The target is a DUF2314 domain-containing protein from Gammaproteobacteria.

Target sequence: MSFIKKILGKTSASNDMNIFDGEEFGMKKAIKKAQQGYASFEKEMKVESRRIVPGFTECFLKYAFKVEVSGLDYEHMFISDLYHDGVKMIGTLASEPQYAKNFKEGDEIEIDPKFVSDWLYILNDEVCGGFTFRYMWSKFTTKEKLVYIKFPPFSYLKLTT

Starting minibinder: MSVDEILLVYGFKMPFRLFDSRSGGSSSDSLSDEELDRYARALEGASPPNRKKAFFLLMKFASYSRSEFQREMAAYRAQIRRRRR

Here is the predicted structure of the unmutated complex.
Amino acid sequence: MSFIKKILGKTSASNDMNIFDGEEFGMKKAIKKAQQGYASFEKEMKVESRRIVPGFTECFLKYAFKVEVSGLDYEHMFISDLYHDGVKMIGTLASEPQYAKNFKEGDEIEIDPKFVSDWLYILNDEVCGGFTFRYMWSKFTTKEKLVYIKFPPFSYLKLTT
Amino acid sequence: MSVDEILLVYGFKMPFRLFDSRSGGSSSDSLSDEELDRYARALEGASPPNRKKAFFLLMKFASYSRSEFQREMAAYRAQIRRRRR
Repeated sequence: MSFIKKILGKTSASNDMNIFDGEEFGMKKAIKKAQQGYASFEKEMKVESRRIVPGFTECFLKYAFKVEVSGLDYEHMFISDLYHDGVKMIGTLASEPQYAKNFKEGDEIEIDPKFVSDWLYILNDEVCGGFTFRYMWSKFTTKEKLVYIKFPPFSYLKLTT
Repeated sequence: MSVDEILLVYGFKMPFRLFDSRSGGSSSDSLSDEELDRYARALEGASPPNRKKAFFLLMKFASYSRSEFQREMAAYRAQIRRRRR
């Protein structure tokens, strides 16, 4: 039994179909780090909401939406325009679902921490969080990095890492 | 091929690198220089919202298991081939 499968499987569903191997382990470890750090992210969102001048340049959250498709348990999509209302985190679905048919781009989403697979914000021109984002970046070649680094949020990363 | 299709097809070759070296270390998993150049031009020509969508799509498929990703990419490539041939 893998703690990583429990994190990815979320609340109720058995993940006996998940195949654990080395490439999934690396990404699943990044998701675990995101989950472990969520409380710190939520605290920083409360601090941001009290700022008179916004500190965050960008802020995104990757969220696992349960789907009813054979062979796929979750569709991961980004939530943007995040804010904390004093009780909970709320944001806007930033892409049109491919499989989660009961949602549409632009929908308001109340965040349940159990389904968060990544989060990141840009403060003082640095990426904070972004654990799956950084893992992906570490696997890019230098040539690929040179293409992406021209554009946010990649522009806040470094070519050496 | 449309800008969106270029971003999808070429953006997804990169997630193979998210798998460990035992399965993803071959040079066939990377974009050729020509493919990378086409992708770079597509990103430069895209509007800022479309670049953000490309980032979101790249990160979305980076969260799939290897088998999920391979299944989706095989289906998409087959669809593209039928239109090009």

All structures and binding effects here are predictions from modelled interfaces, not measurements.

In the computational screen, trial 1, changing the binder's methionine 14 to arginine and phenylalanine 55 to tyrosine, is predicted to weaken binding. Met14 packs against target Glu144 and Tyr148, whereas arginine finds no stable partner. Tyr55 keeps target Pro153 and Phe154 but trades Phe60, Phe78 and Phe133 for Tyr148, Phe151 and Pro152. Its hydroxyl may suit that nonpolar patch poorly, though either substitution could be responsible. The starting design remains the running best.

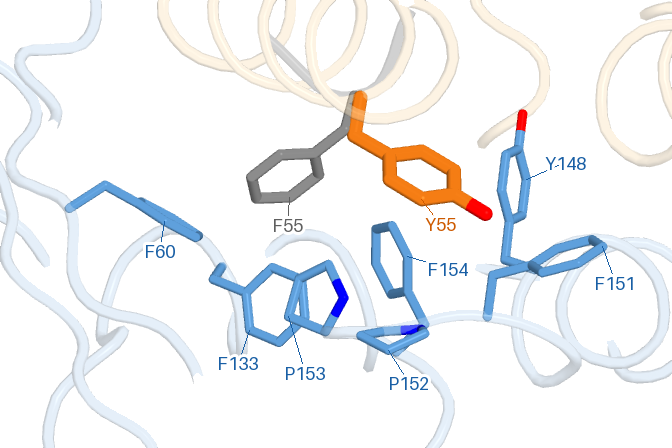
Phenylalanine 55 to tyrosine near target Phe60, Phe133 and Phe154, with the old side chain gray, the new one orange and target residues blue. Only one of the repeated predictions is pictured each time, with dashes for its possible hydrogen bonds; the text counts only contacts that most of the models share.

The model suggests that trial 2, lysine 52 to methionine with serine 63 to histidine, leaves affinity higher than before. Met52 gives up a salt bridge to target Glu58 but keeps Phe60 and adds Pro153. His63 preserves serine's contact with target His76 and hydrogen bond to Lys62, while its ring also reaches Met27 and Ile31. The added packing plausibly outweighs the lost charge pair, and both substitutions are carried forward.

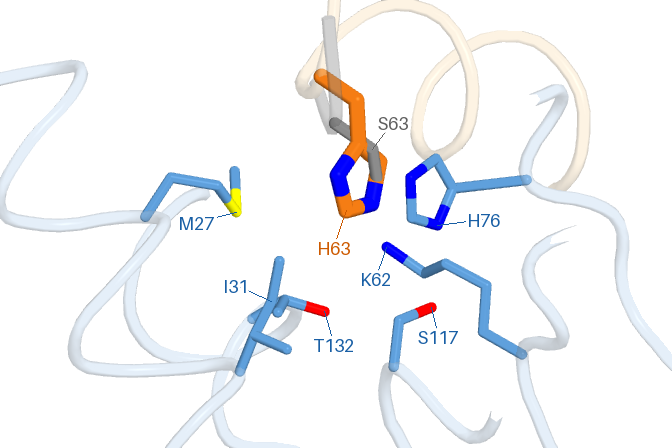
Serine 63 to histidine beside target Met27, Ile31, Lys62 and His76.

With arginine 17 to methionine and phenylalanine 19 to leucine in trial 3, predicted affinity is lost. Neutral methionine cannot replace Arg17's salt bridge to target Glu144, and neither residue at binder position 19 makes a steady contact. The binder also shifts, so the missing bridge may be only part of the explanation. The pair is dropped.

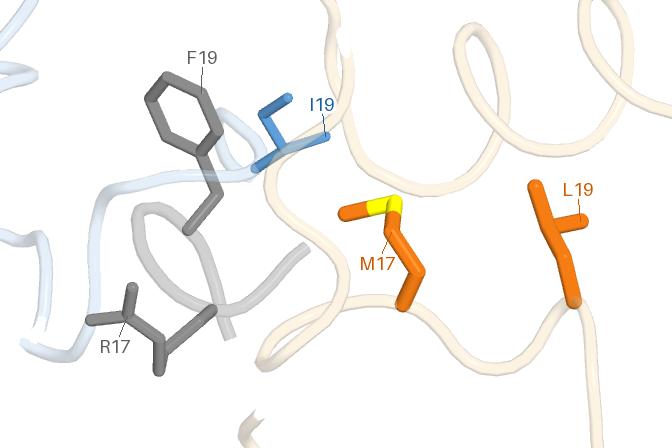
Arginine 17 to methionine and phenylalanine 19 to leucine with target Ile19, the old binder overlaid on the new pose.

The trial 4 variant, methionine 14 to isoleucine, proline 15 to asparagine and glutamate 68 to glutamine, is expected to be better able to bind. Ile14 holds target Phe140 but lets go of Glu144 and Tyr148, and Asn15 only brushes Met136. Gln68 still rests on target Leu72 and adds a hydrogen bond to Tyr99. The binder's Phe19 now reaches target Met27 and Tyr135, perhaps because removing proline lets the first helix settle differently. No single substitution can take the credit, and all three join the running best.

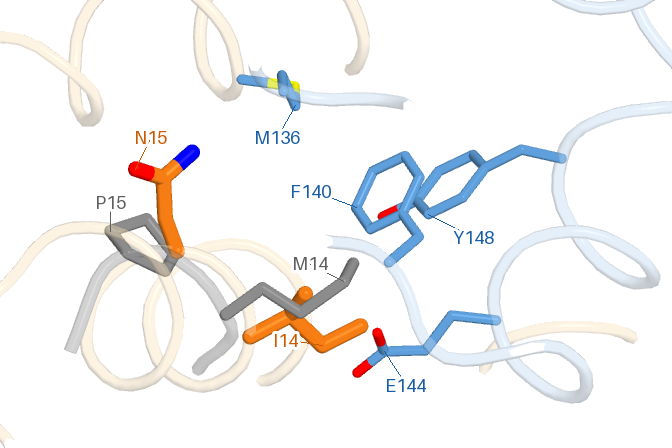
Methionine 14 to isoleucine and proline 15 to asparagine near target Met136, Phe140, Glu144 and Tyr148.

Relative to the running best, trial 5, leucine 18 to phenylalanine, phenylalanine 55 to leucine and arginine 71 to isoleucine, is predicted to bind far worse. Phe18 swaps target Phe140 for Met136 and loses a backbone hydrogen bond to Lys139, while the neighbouring binder Phe19 loses its new packing. Leu55 keeps target Phe154 and adds Tyr148, but Ile71 cannot reproduce arginine's hydrogen bond to the target's Ser70 backbone. The damage may be spread over both ends of the binder, and nothing is kept.

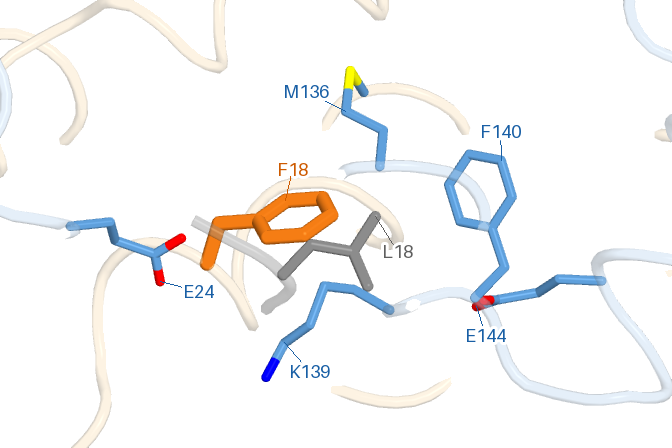
Leucine 18 to phenylalanine among target Met136, Lys139 and Phe140.

Trial 6 looks at histidine 63 to arginine and glutamine 68 to isoleucine, and the predicted call is much reduced binding. The binder moves, and both new side chains merely graze the target. Gone are His63's fit among target Met27, Ile31, Lys62 and His76 and Gln68's contacts with Leu72 and Tyr99. A long cation is probably a poor substitute for a compact ring beside a lysine, and isoleucine has no side-chain hydrogen bond to offer. Both are discarded.

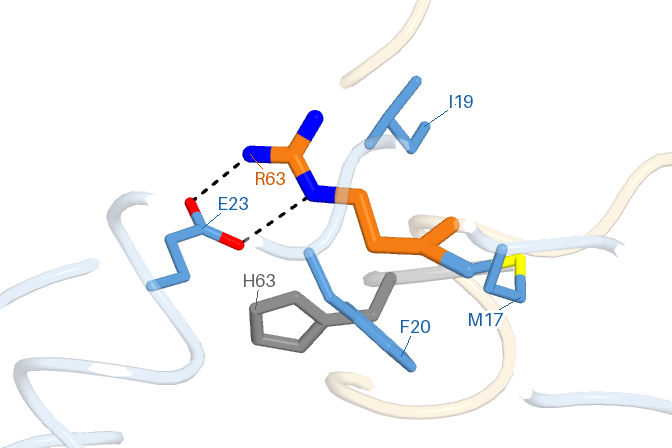
Histidine 63 to arginine near target Phe20 and Glu23, the old binder overlaid on the new pose.

In trial 7, glutamate 44 to tyrosine, phenylalanine 55 to isoleucine and phenylalanine 56 to leucine are together predicted to weaken binding. Tyr44 gains packing on target Val147 and a hydrogen bond to the Leu146 backbone, but sacrifices the salt bridge to Lys150. Ile55 moves from target Phe154 to Tyr148 and Phe151, and Leu56 keeps Phe78 while losing Phe60 and Ala94. Smaller aliphatic groups may cover this aromatic surface less fully. The running best stands.

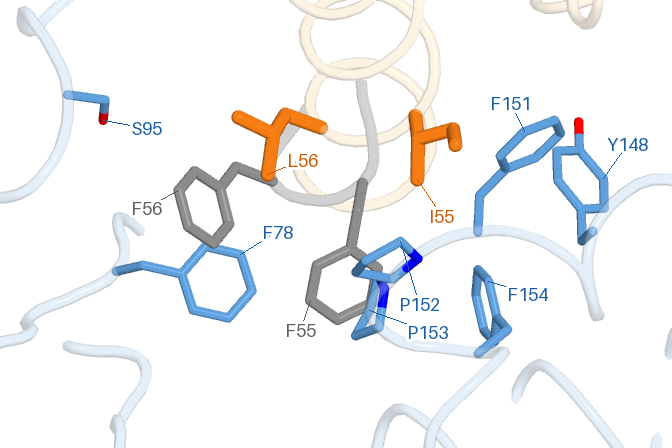
Phenylalanine 55 to isoleucine and phenylalanine 56 to leucine near target Phe78, Tyr148, Phe151 and Phe154.

For trial 8, leucine 18 to isoleucine with serine 65 to proline, the model puts affinity higher than before. Ile18 retains packing on target Lys139 and Phe140, though not the backbone hydrogen bond. In the loop before the binder's fourth helix, Ser65 hardly reaches the target, whereas Pro65 sits against its Asp21 and Leu72. Binder Arg66 also gains a backbone hydrogen bond to target Glu23. Proline may stiffen the loop in a useful shape, although its effect is not isolated. Both substitutions are carried forward.

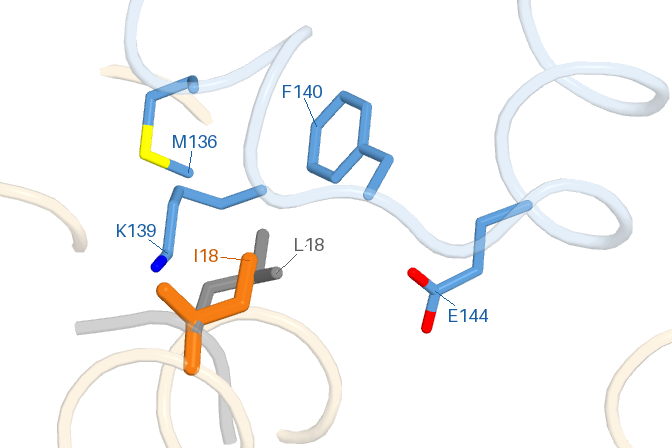
Leucine 18 to isoleucine beside target Lys139 and Phe140.

As a result of arginine 51 to leucine, phenylalanine 56 to leucine and lysine 60 to arginine in trial 9, modelled affinity falls. Leu51 still touches target Phe151, but Leu56 again loses Phe60 and Ala94, this time picking up Met77. Arg60 exchanges the salt bridge to target Glu75 and packing on His76 for a hydrogen bond to Gln98. The repeat points toward the missing ring at position 56, without proving it. None is kept.

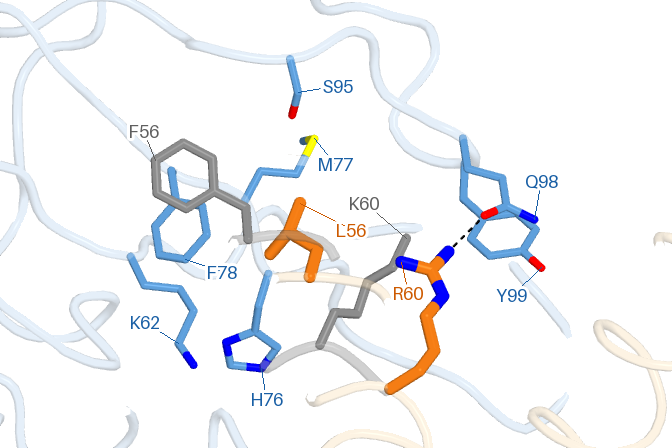
Phenylalanine 56 to leucine and lysine 60 to arginine near target Met77, Phe78 and Gln98, the old binder overlaid on the new pose.

The trial 10 variant, serine 47 to threonine with tyrosine 64 to leucine, is predicted to be less able to bind. Binder position 47 has no stable contact either way. Leu64 packs on target Leu72 but lacks tyrosine's hydrogen bond to Gln98, and binder His63 slips off target Met27. That loop may need tyrosine's reach and polar tip, and the running best retains it.

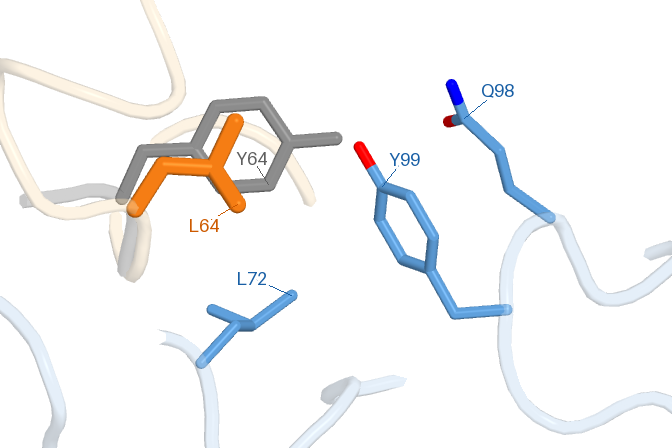
Tyrosine 64 to leucine near target Leu72, Gln98 and Tyr99.

Compared with the running best, trial 11, serine 2 to threonine and lysine 60 to glutamate, is predicted to bind about the same. Binder position 2 stays out of the interface. The charge reversal removes the salt bridge to target Glu75, but Glu60 packs on His76, Met77 and Phe78 and hydrogen bonds to Ser95 and the Phe78 backbone. These contacts seem to compensate, so a positive charge looks optional here. The running best is unchanged.

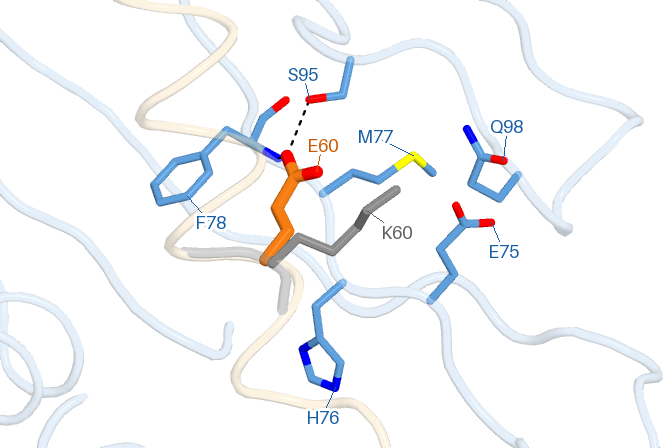
Lysine 60 to glutamate among target Glu75, His76, Phe78 and Ser95.

Next is trial 12, arginine 17 to lysine, leucine 36 to glutamine and glutamate 44 to aspartate, where the prediction is sharply reduced binding. Lys17 and Asp44 preserve the salt bridges to target Glu144 and Lys150. However, polar Gln36 loses target Val147 and the shorter Asp44 loses Phe151, while binder Lys53 loses its bridge to target Glu105. Matching charges apparently is not enough when the packing around them thins. All three are dropped.

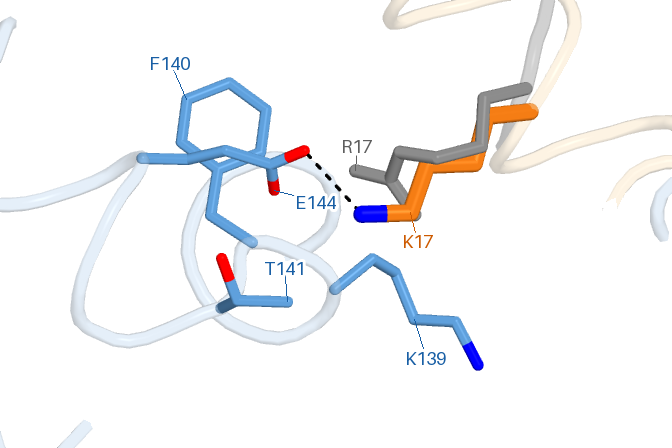
Arginine 17 to lysine beside target Glu144 and Phe140.

The screen predicts that trial 13, isoleucine 18 to tryptophan, alanine 40 to isoleucine and arginine 71 to glutamine, greatly weakens binding. Trp18 finds no lasting contact where isoleucine lies on target Lys139 and Phe140, perhaps because it is too bulky. Ile40 touches target Val147 just as alanine does, and the shorter Gln71 loses the hydrogen bond to the Ser70 backbone. The running best stays.

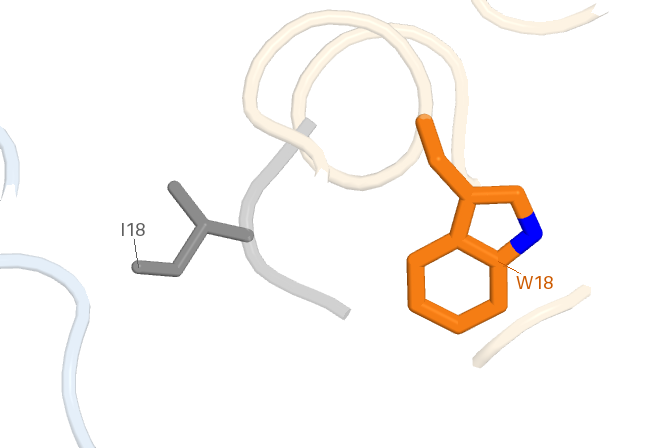
Isoleucine 18 to tryptophan, the old binder overlaid on the new pose, with no target residue close enough to draw.

The model suggests that trial 14, alanine 40 to proline, phenylalanine 56 to arginine and arginine 71 to isoleucine, leaves affinity far lower. Pro40 keeps target Val147 but may strain the binder's second helix. Arg56 hydrogen bonds to the target's Ala94 backbone, yet loses Phe60 and brings a charge against Phe78. Ile71 once more misses target Ser70. Any of these could contribute, and none is carried forward.

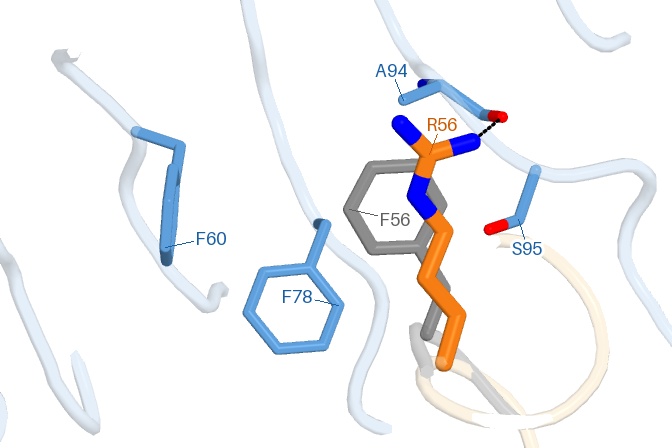
Phenylalanine 56 to arginine near target Phe60, Phe78 and Ala94.

Following histidine 63 to tryptophan and tyrosine 64 to aspartate in trial 15, computed affinity drops. Trp63 still packs on target Met27, Ile31 and His76, and hydrogen bonds to the last, but loses histidine's bonds to Lys62 and the Gly22 backbone. Asp64 loses target Gln98. The pose shifts and binder Pro65 comes off the target, suggesting that this stretch works as a unit. The pair is discarded.

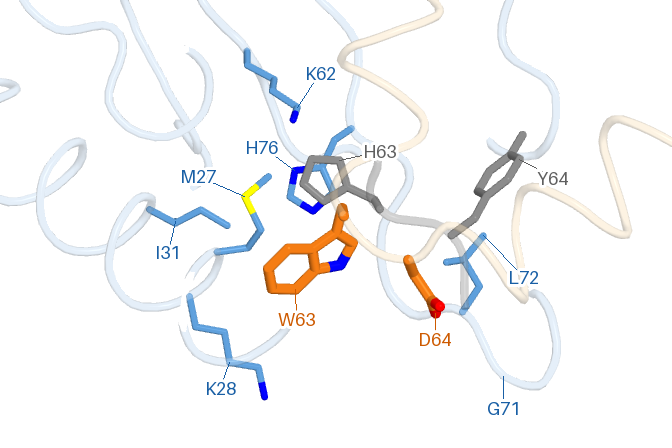
Histidine 63 to tryptophan and tyrosine 64 to aspartate near target Met27, Ile31, Lys62 and His76.

The trial 16 variant, arginine 22 to glutamate with glutamate 72 to leucine, is expected to be much less able to bind. Leu72 can rest on target Tyr99 but cannot make glutamate's hydrogen bonds to it and Gln98, and the binder shifts. Binder position 22 has no steady contact before or after, so contacts cannot reveal what its charge reversal costs. Neither is kept.

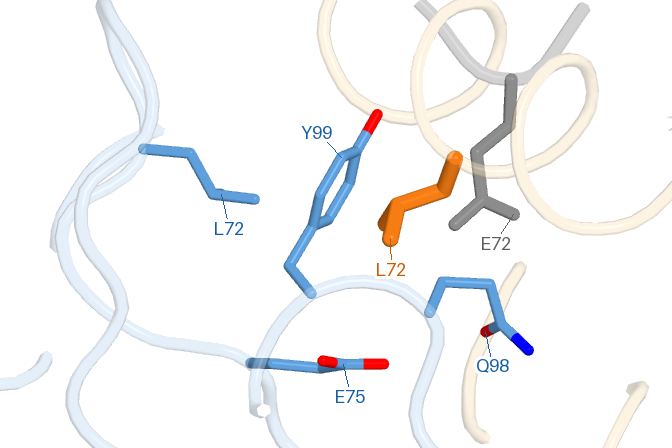
Glutamate 72 to leucine near target Gln98 and Tyr99, the old binder overlaid on the new pose.

Against the running best, trial 17, isoleucine 18 to aspartate, lysine 53 to phenylalanine and glutamine 68 to glutamate, is predicted to bind far worse. No reliable pose emerges, so the new contacts are unknown. Aspartate puts a charge where isoleucine packs on target Phe140, phenylalanine cannot form a salt bridge with Glu105, and Glu68 restores a residue that earlier lacked the hydrogen bond to Tyr99. These are only plausible causes, and the set is dropped.

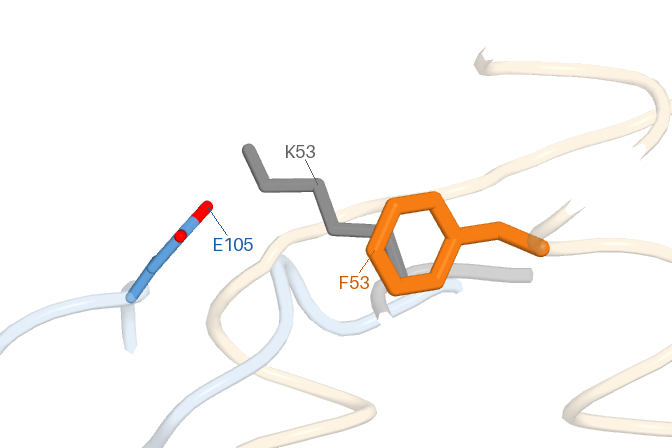
Lysine 53 to phenylalanine beside target Glu105, the variant overlaid on the earlier design's pose.

Trial 18 tries arginine 17 to isoleucine and methionine 52 to serine, and the predicted call is greatly reduced binding. Ile17 only skims target Lys139 and Glu144, with no salt bridge. Ser52 appears too short to reach target Phe60, which both lysine and methionine contact. Neither is kept.

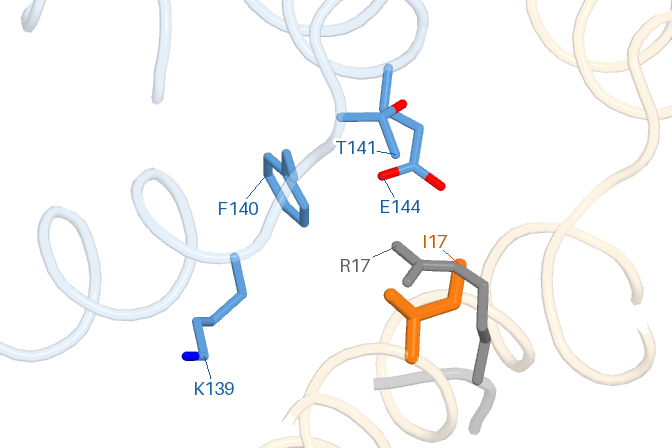
Arginine 17 to isoleucine near target Lys139 and Glu144.

The overall best is the trial 8 design, which combines the substitutions from trials 2, 4 and 8 and is predicted to bind far better than the start.

Final sequence: MSVDEILLVYGFKINFRIFDSRSGGSSSDSLSDEELDRYARALEGASPPNRMKAFFLLMKFAHYPRSQFQREMAAYRAQIRRRRR

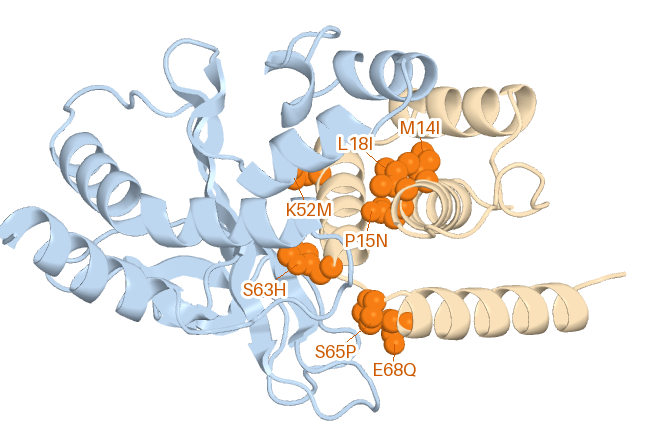
The final complex, with the target pale blue, the binder pale orange and side chains that differ from the start as orange spheres.

The predictions favor a hydrophobic centre on the binder's third helix, with Met52, Phe55, Phe56, Leu58 and Met59 covering target Phe60, Phe78, Phe133, Tyr148 and Phe154. Medium-sized nonpolar residues suit binder positions 14 and 18 against target Phe140, while Leu36, Ala40 and Leu43 cover target Val147, Tyr148 and Phe151. At the other end, binder His63 fits among target Met27, Ile31, Lys62 and His76, and Pro65 rests on Asp21 and Leu72.

Around that packing, the models favor polar side chains with enough reach. Binder Arg17, Glu44 and Lys53 pair with target Glu144, Lys150 and Glu105. Binder Tyr64, Gln68 and Glu72 hydrogen bond to target Gln98 or Tyr99, and Arg71 to the Ser70 backbone. Binder position 60 appears to tolerate either lysine or glutamate.

The predictions argue against replacing the phenylalanines at binder positions 55 and 56, putting bulk or charge at 18, enlarging His63, or trading the outer hydrogen bonds for hydrophobic side chains. Since every trial changes several residues at once, these preferences are inferences from the combinations tried.